Shaping a minibinder for thioredoxin peroxidase

A phenylalanine sits on a surface loop of thioredoxin peroxidase from Protostomia, with a proline, a leucine and another phenylalanine close by. This greasy loop, a neighbouring helix and a scattering of charged side chains form the site for an 82-residue helical minibinder. Nothing here is measured: both the structures and the effects on binding are computational predictions.

Target sequence: MLQPNMPAPNFSGQAVVGKEFETISLSDYKGKWVILAFYPLDFTFVCPTEIIAISDQMEQFAQRNCAVIFCSTDSVYSHLQWTKMDRKVGGIGQLNFPLLADKNMSVSRAFGVLDEEQGNTYRGNFLIDPKGVLRQITVNDDPVGRSVEEALRLLDAFIFHEEHGEVCPANWKPKSKTIVPTPDGSKAYFSSAN

Starting binder: SYYSYLLREYSAEEMAEDIVSLMKRYARYYYGVKLSDEDFDFEEIIEAIRRRLYDPDDEDQKAKVYIEVMMEKREELERRFR

Predicted structure:
């Protein structure tokens, strides 16, 4: 069972990158944060809103040295056609991150988001650090799209912890207080926060 | 280009296979209906693609044709199972 603080499963597969097909592998992203985001199916209704939302905010992820990869079990050709469909009619347009094609379902199965009966995925985000370690998992059932702002908040929190060694309390946002994780060091936080 | 070469290899038959695969997954996902290849007339779908595809090397035309035929099949599923 996949869980945080373990090496993320490696993967390699064909993806749509811009207007081209490329083979991408998780190992190509060493030195970067990675969000691997699964979505159920091309040419649907909730999925394009999530993809478009991240595409429009991709500079925010790039500034944090974070790559984004979206993945479904559709073919790489299906992905390509969807990028050529107008956003106004349910398309996604040309993206600034790869669409990974997991047609054989091996990546989706390895990340534990495959619905074996349907051959689709649940809406899973997997935050992977620059050393390839899985740090955070979100999985939604189909009806509810994920929040780009929450993905950025979690990314910021883990970056802050990696840089400073302090922990992020409940509802933490960038520039909020953090906690020194020792009995004595934590007293400053609890005294001022409560 | 290498991209153009790969797109030329994407045939009407392969497009039809992809559309049928998507329709089977779509029917299961939205209507809970398990369809198989026998539920689709592949030759009809291939012919619908070929009638619309005047330039098999034109990537934008291929995308338009794929999307049009796919959406027609999706509408058929919706009318059948809604």
């Amino acid at each position: 069972m996949l869980q945080p603080n373990m090496p993320a499963p490696n993967f390699s597969g064909q993806a749509v990158v811009g207007k081209e097909f490329e083979t991408i592998s998780l190992s190509d992203y060493k030195g970067k944060w990675v969000i691997l985001a699964f979505y159920p199916l091309d040419f649907t209704f909730v999925c394009p809103t999530e993809i478009i939302a991240i595409s429009d905010q991709m500079e925010q992820f790039a500034q944090r040295n974070c790559a984004v990869i979206f993945c479904s079990t559709d073919s790489v050709y299906s992905h390509l056609q969807w990028t050529k469909m107008d956003r106004k009619v349910g398309g996604i347009g040309q993206l600034n991150f790869p669409l990974l094609a997991d047609k054989n379902m091996s990546v989706s199965r390895a990340f534990g988001v495959l619905d074996e009966e349907q051959g689709n995925t649940y809406r899973g985000n997997f935050l992977i650090d620059p050393k390839g370690v899985l740090r955070q998992i979100t999985v939604n059932d189909d009806p509810v799209g994920r929040s780009v702002e929450e993905a950025l908040r979690l990314l910021d929190a883990f970056i802050f912890h990696e840089e400073h060694g302090e922990v992020c309390p409940a509802n933490w946002k960038p520039k909020s207080k953090t906690i020194v994780p020792t009995p004595d060091g934590s007293k400053a936080y609890f005294s001022s926060a409560n | 280009s290498y991209y153009s070469y790969l797109l030329r290899e994407y045939s009407a038959e392969e497009m039809a296979e992809d559309i049928v695969s998507l329709m089977k997954r779509y029917a299961r996902y939205y209507y809970g209906v398990k369809l198989s290849d026998e539920d689709f007339d592949f030759e009809e779908i291939i012919e619908a693609i070929r009638r619309r595809l005047y330039d098999p090397d034109d990537e934008d035309q291929k995308a338009k044709v794929y999307i049009e035929v796919m959406m027609e099949k999706r509408e058929e599923l919706e009318r059948r199972f809604r």

The binder's second helix lies along the target loop from Pro40 to Phe45. Its fourth helix meets target Phe43, Gln81, Lys84 and Met85, while its first helix and the following loop reach target Glu20, Phe21 and Tyr77. Each round mutates the current lead, meaning the best binder so far, and is judged against it.

1. Does Tyr66Trp favour binding or disfavour it? Result: it is predicted to favour it. Binder Tyr66, on the fourth helix, rests against target Phe43 and Gln81. Tryptophan keeps both partners and also reaches target Ser78, so its larger ring plausibly fills the space between loop and helix more fully. Nearby, binder Glu59 settles against target Lys84, while binder Ala63 leaves target Gln81. This variant becomes the current lead.

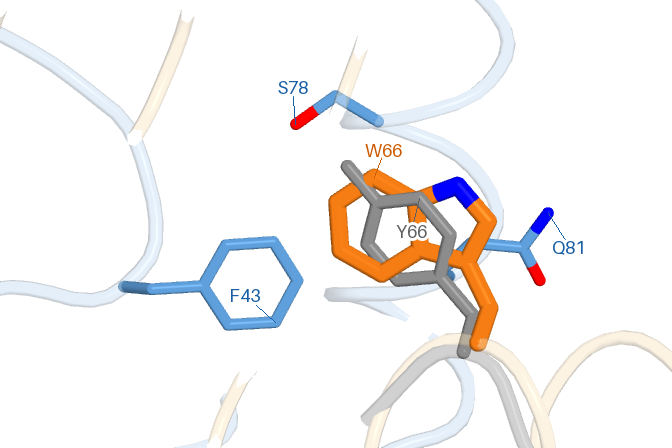
Tyr66Trp, with the old side chain in gray, the new one in orange, and target Phe43, Ser78 and Gln81 in blue. Here and below, any dashes link polar atoms that lie close in one sampled model; the text goes by what most predictions agree on, which may be fewer bonds.

2. Is the predicted effect of Leu22Phe/Arg25Lys on affinity enhancing, neutral or detrimental? Result: strongly detrimental. On the binder's second helix, Arg25 forms a salt bridge with target Asp74 and hydrogen bonds to target Thr73, Asn120 and the Pro40 backbone. Lysine still touches target Leu41, but of those polar partners it keeps only Thr73. Binder Phe22 adds target Leu41 to the Phe43 contact that leucine makes. Losing arginine's broad, hydrogen-bonding tip is a likely cost, though this pair alone cannot divide the blame.

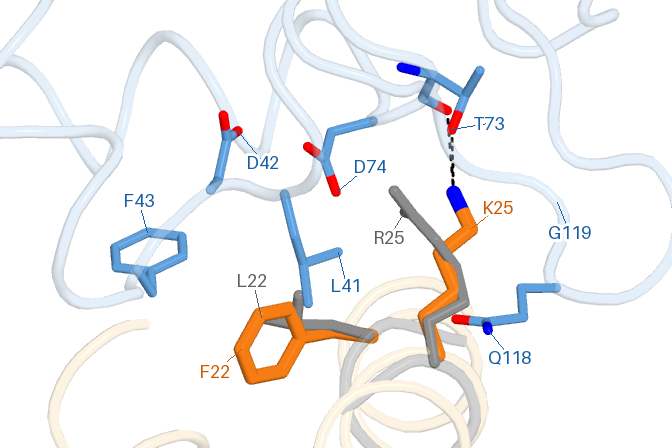
Leu22Phe/Arg25Lys among target Leu41, Phe43, Thr73 and Asp74.

3. Should we expect Tyr26Asp to keep, gain or lose binding? Result: it is expected to lose a great deal. Binder Tyr26, also on the second helix, only grazes target Leu41, Phe43 and Phe45, and aspartate makes no lasting contact. Binder Tyr29 also loses target Pro40, and binder Tyr3 loses target Lys19. A charge beside such a greasy loop is probably costly, and the ring may support the binder's own fold.

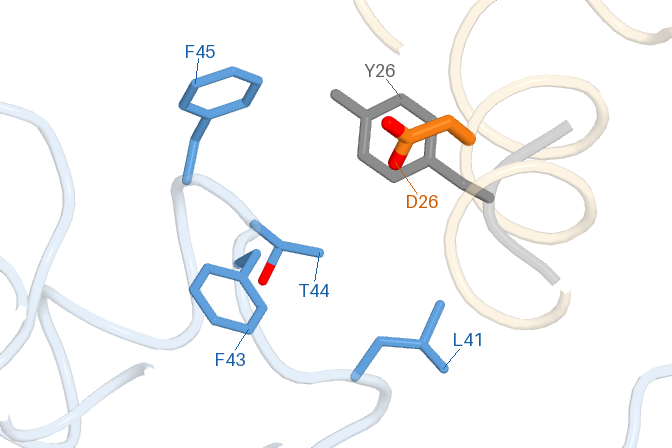
Tyr26Asp beside target Leu41, Phe43, Thr44 and Phe45.

4. After Glu59Pro, how well is the design predicted to bind? Result: less well than before. Binder Glu59, on the fourth helix, lies against target Lys84 and forms a salt bridge with it. Proline has no charge and hardly reaches the lysine. The missing ion pair is the simplest explanation, although proline also constrains the backbone.

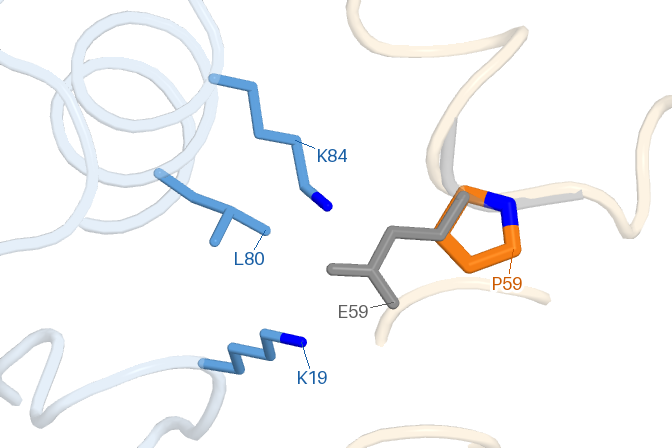
Glu59Pro with target Lys19, Leu80 and Lys84.

5. Is Tyr29Trp/Ile67Phe predicted to bind more poorly than the current lead, or not? Result: yes, far more poorly. Binder Tyr29 touches target Pro40, Leu41 and Asp142 and hydrogen bonds to target Arg123. Tryptophan, which lacks the hydroxyl, loses Arg123 and Leu41. On the fourth helix, binder Phe67 keeps target Gln81 but trades Met85 for Phe43. Either larger ring may fit badly, and their effects cannot be separated here.

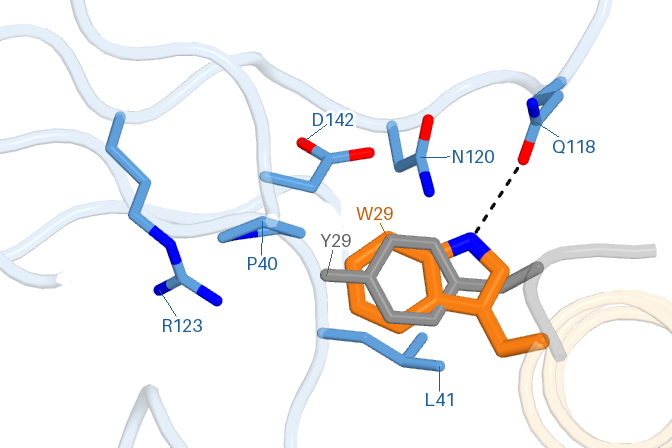
Tyr29Trp near target Pro40, Leu41, Arg123 and Asp142.

6. Does Leu22Phe on its own favour binding or disfavour it? Result: it is predicted to disfavour it. The ring keeps leucine's contact with target Phe43 and adds target Leu41, but binder Glu59 loses its salt bridge to target Lys84. Extra bulk here may shift how the binder sits. The setback is smaller than in round 2, suggesting that Arg25Lys does further harm in that pair.

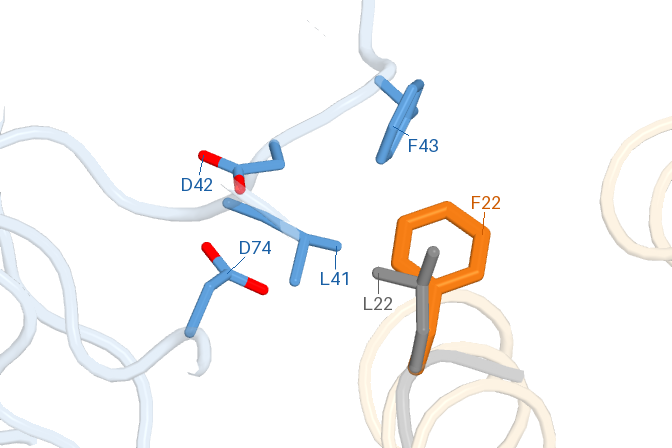
Leu22Phe with target Leu41, Asp42, Phe43 and Asp74.

7. How should we classify Arg74Lys: enhancing, neutral or detrimental? Result: detrimental to predicted affinity. From the binder's fourth helix, both side chains hydrogen bond to the backbone of target Phe43, and the variant adds a contact between binder Leu22 and target Leu41. The contacts do not explain this loss.

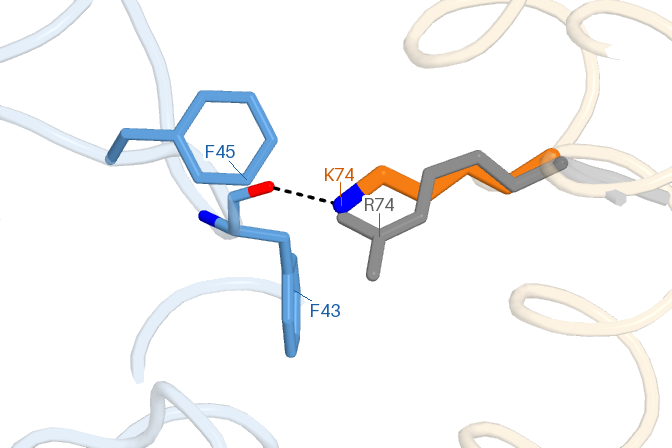
Arg74Lys next to target Phe43 and Phe45.

8. Is Leu7Phe expected to keep, gain or lose binding? Result: it is expected to lose some. Binder Leu7, on the first helix, just brushes target Leu80, whereas phenylalanine presses against target Tyr77 and Leu80. Meanwhile, binder Tyr3 loses its hold on target Lys19, including a hydrogen bond to the backbone. The ring may gain its local packing by displacing its neighbours.

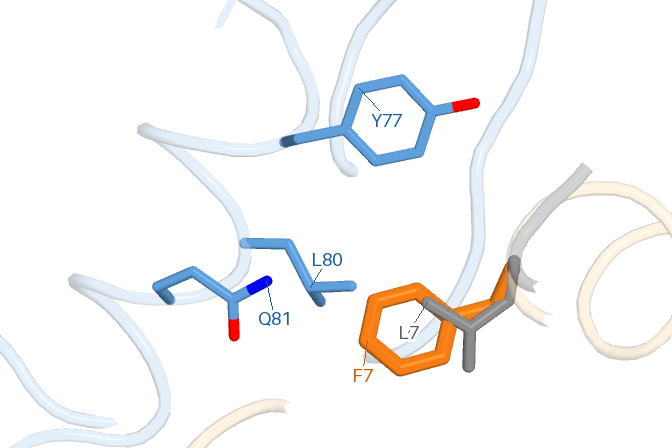
Leu7Phe alongside target Tyr77, Leu80 and Gln81.

9. After Tyr10Ala, how well does the design bind? Result: much less well, by prediction. Binder Tyr10 sits in the loop after the first helix and leans on target Tyr77, which alanine's methyl group scarcely reaches. Binder Tyr3 also comes away from target Lys19 and Glu20. The pairing of aromatic rings may help position this whole end of the binder.

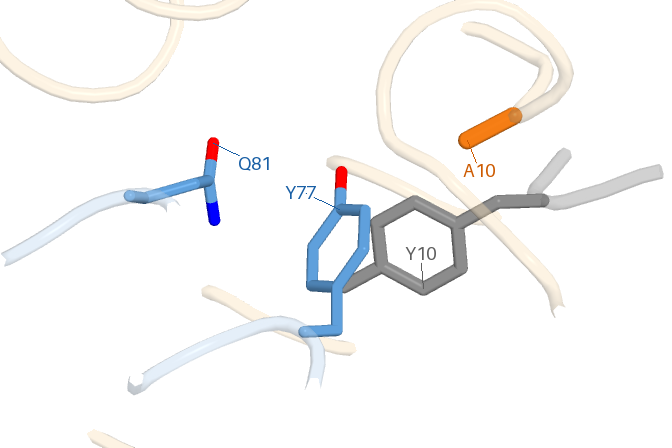
Tyr10Ala with target Tyr77 and Gln81.

10. Is it true or false that Tyr30Glu/Ala63Thr binds more poorly than the current lead? Result: false, as predicted binding is comparable. On the second helix, binder Glu30 keeps tyrosine's contact with target Phe45 but loses target Thr44. On the fourth, binder Thr63 stays against target Lys84 and adds packing and a hydrogen bond with target Gln81. Gains and losses may cancel, or both mutations may matter little. The pair is not carried forward.

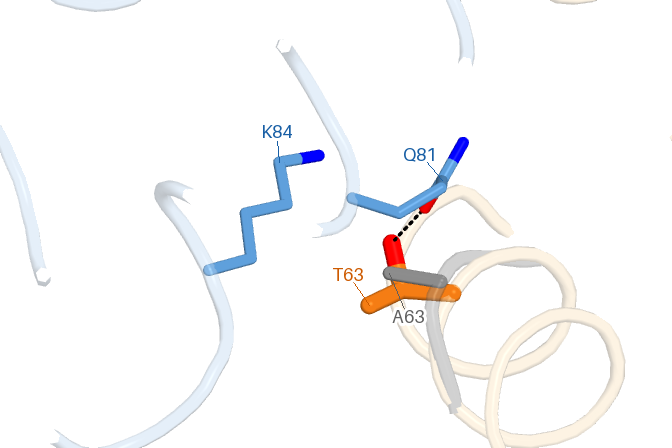
Ala63Thr beside target Gln81 and Lys84.

11. Does Leu6Met favour binding or disfavour it? Result: neither, the prediction suggests. At this position on the binder's first helix, both residues rest on target Phe21 and hydrogen bond through their backbone to target Tyr77. One medium-sized hydrophobic side chain seems able to stand in for another. The current lead keeps its leucine.

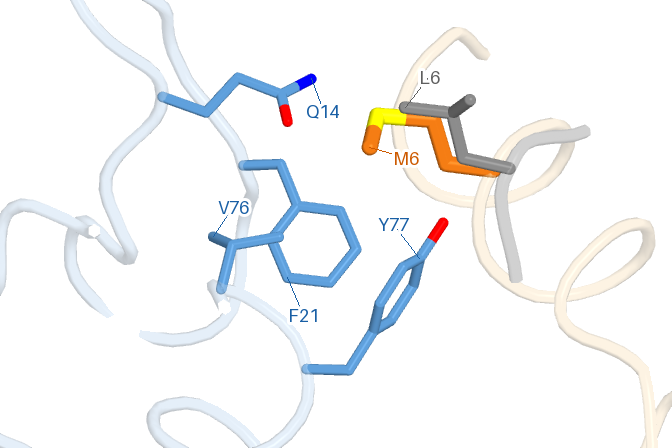
Leu6Met among target Gln14, Phe21, Val76 and Tyr77.

12. Is Tyr10Ile enhancing, neutral or detrimental for computed affinity? Result: strongly detrimental. Isoleucine preserves tyrosine's contact with target Tyr77, yet binder Tyr3 parts from target Lys19 and Glu20, just as it does with alanine. Hydrophobic contact alone is apparently insufficient, and tyrosine's length or flat shape may be what matters.

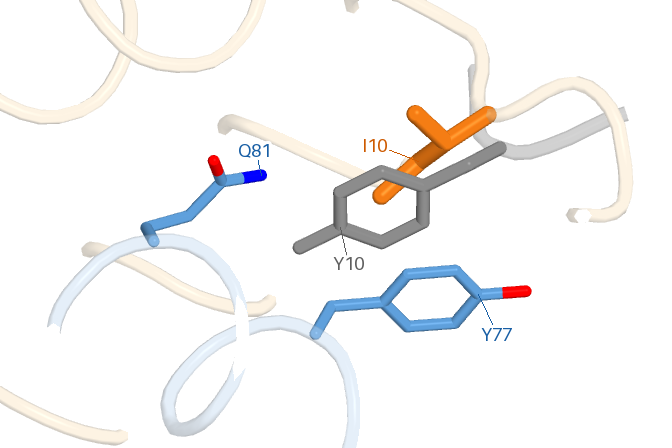
Tyr10Ile near target Tyr77 and Gln81.

13. Would we expect Glu59Asp to keep, gain or lose binding? Result: a loss is predicted. Aspartate retains the negative charge but is one carbon shorter, and the salt bridge to target Lys84 gives way to a glancing contact. Together with the proline in round 4, this suggests that the position needs reach as well as charge.

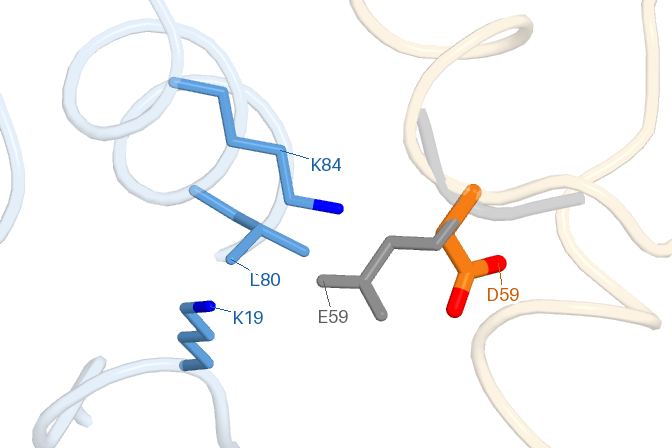
Glu59Asp with target Lys19, Leu80 and Lys84.

14. With Leu6Arg in place, how well is the design expected to bind? Result: less well than before. Arginine makes no stable contact, giving up leucine's packing against target Phe21 and its backbone hydrogen bond to target Tyr77. Binder Tyr3 also loses target Lys19 and Glu20. Since methionine is tolerated, the likely trouble is a charge at a hydrophobic spot.

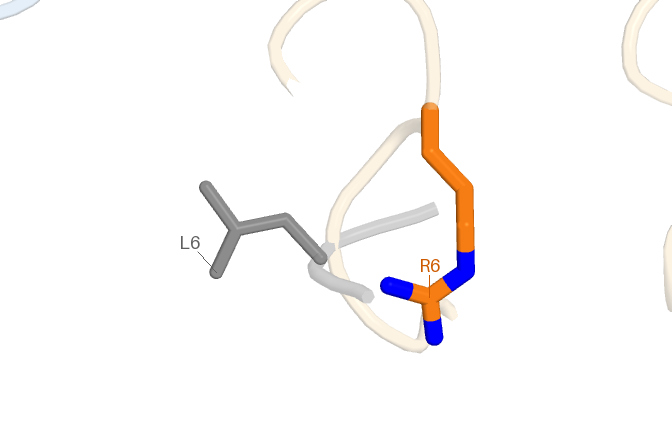
Leu6Arg, with the old binder overlaid on the new pose and no target residue near enough to draw.

15. Is Tyr30Ile/Met71Leu predicted to bind more poorly than the current lead, or not? Result: no, it is predicted to bind more strongly. Binder Ile30 keeps target Phe45 and releases target Thr44. On the fourth helix, binder Leu71 nestles against target Met85, which the methionine only skims in the current lead. Binder Leu22 and Tyr26 also close onto target Leu41, and binder Arg25 onto target Thr73. The branched side chains may allow a snugger fit, though neither can be credited alone. Both join Trp66 in the current lead.

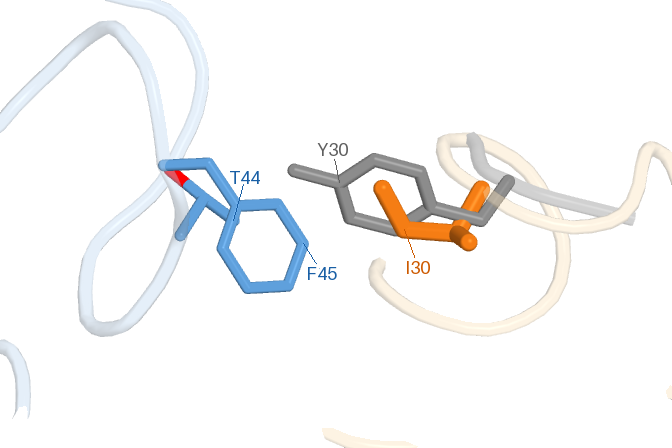
Tyr30Ile beside target Thr44 and Phe45.

16. Does Arg25Asn/Ile67Thr favour binding or disfavour it? Result: it is predicted to disfavour it heavily. Binder Asn25 touches only target Leu41, losing arginine's links to target Pro40, Thr73, Asp74 and Asn120. Binder Thr67, smaller and more polar than isoleucine, hardly reaches its former partners, target Gln81 and Met85. The outcome fits the case for arginine from rounds 2 and 6, but either mutation could contribute.

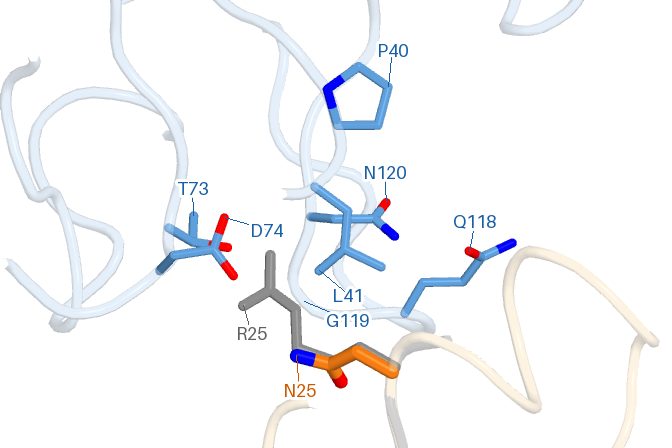
Arg25Asn among target Pro40, Leu41, Thr73, Asp74 and Asn120.

17. Is the modelled effect of Tyr3Ala/Ala63Asn on affinity enhancing, neutral or detrimental? Result: detrimental. On the first helix, binder Tyr3 spans target Lys19, Glu20, Phe21 and Leu80. Alanine loses Lys19 and Leu80, though its backbone hydrogen bonds to Glu20. Binder Asn63 adds a hydrogen bond to target Gln81, but binder Glu59 and Asp60 lose their salt bridges to target Lys84. The new bonds apparently fail to cover these losses, and neither mutation is tested alone.

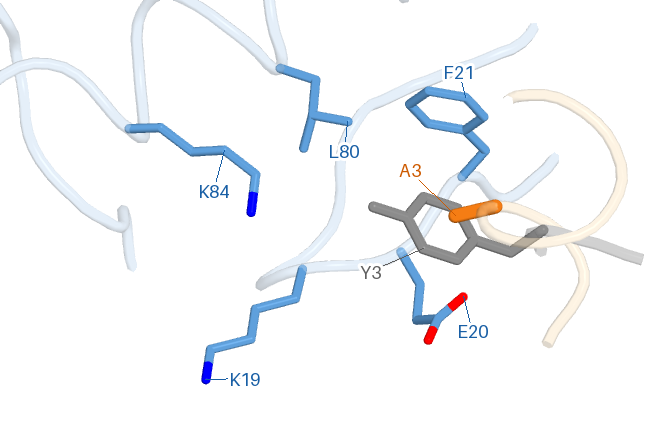
Tyr3Ala with target Lys19, Glu20, Phe21 and Leu80.

The best design overall comes from round 15 and carries Tyr30Ile/Tyr66Trp/Met71Leu. It is predicted to bind far better than the starting binder, and its interface is modelled with confidence.

Final binder: SYYSYLLREYSAEEMAEDIVSLMKRYARYIYGVKLSDEDFDFEEIIEAIRRRLYDPDDEDQKAKVWIEVMLEKREELERRFR

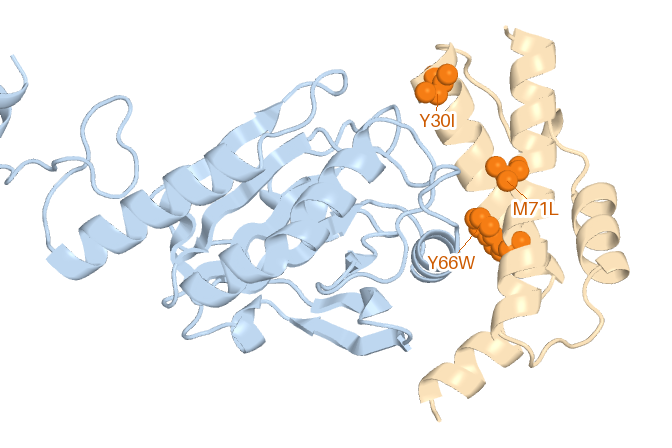
The final complex, with the target in pale blue, the binder in pale orange and the Tyr30Ile/Tyr66Trp/Met71Leu side chains as orange spheres.

What does this target want from a binder? Around its Pro40 to Phe45 loop, the predictions favour a hydrophobic cover made of binder Leu22, Tyr26, Tyr29 and Met70, with Trp66 bridging to the target helix. They favour binder Ile30 and Leu71 as a pair, against target Phe45 and Met85 respectively. Near the binder's first helix, they prefer tyrosine at position 10 against target Tyr77, and leucine or methionine at position 6 against target Phe21. Binder Tyr3 and Ile67 look worth keeping, though, as with Tyr29, the evidence comes from paired mutations.

Among polar residues, the predictions favour long side chains: binder Arg25 for the network around target Asp74, binder Arg74 for the backbone of target Phe43, and binder Glu59 for target Lys84. They argue against shortening these, against aspartate at binder position 26 or arginine at position 6, and against swapping binder Leu7 or Leu22 for phenylalanine, where added local contact comes with weaker predicted binding.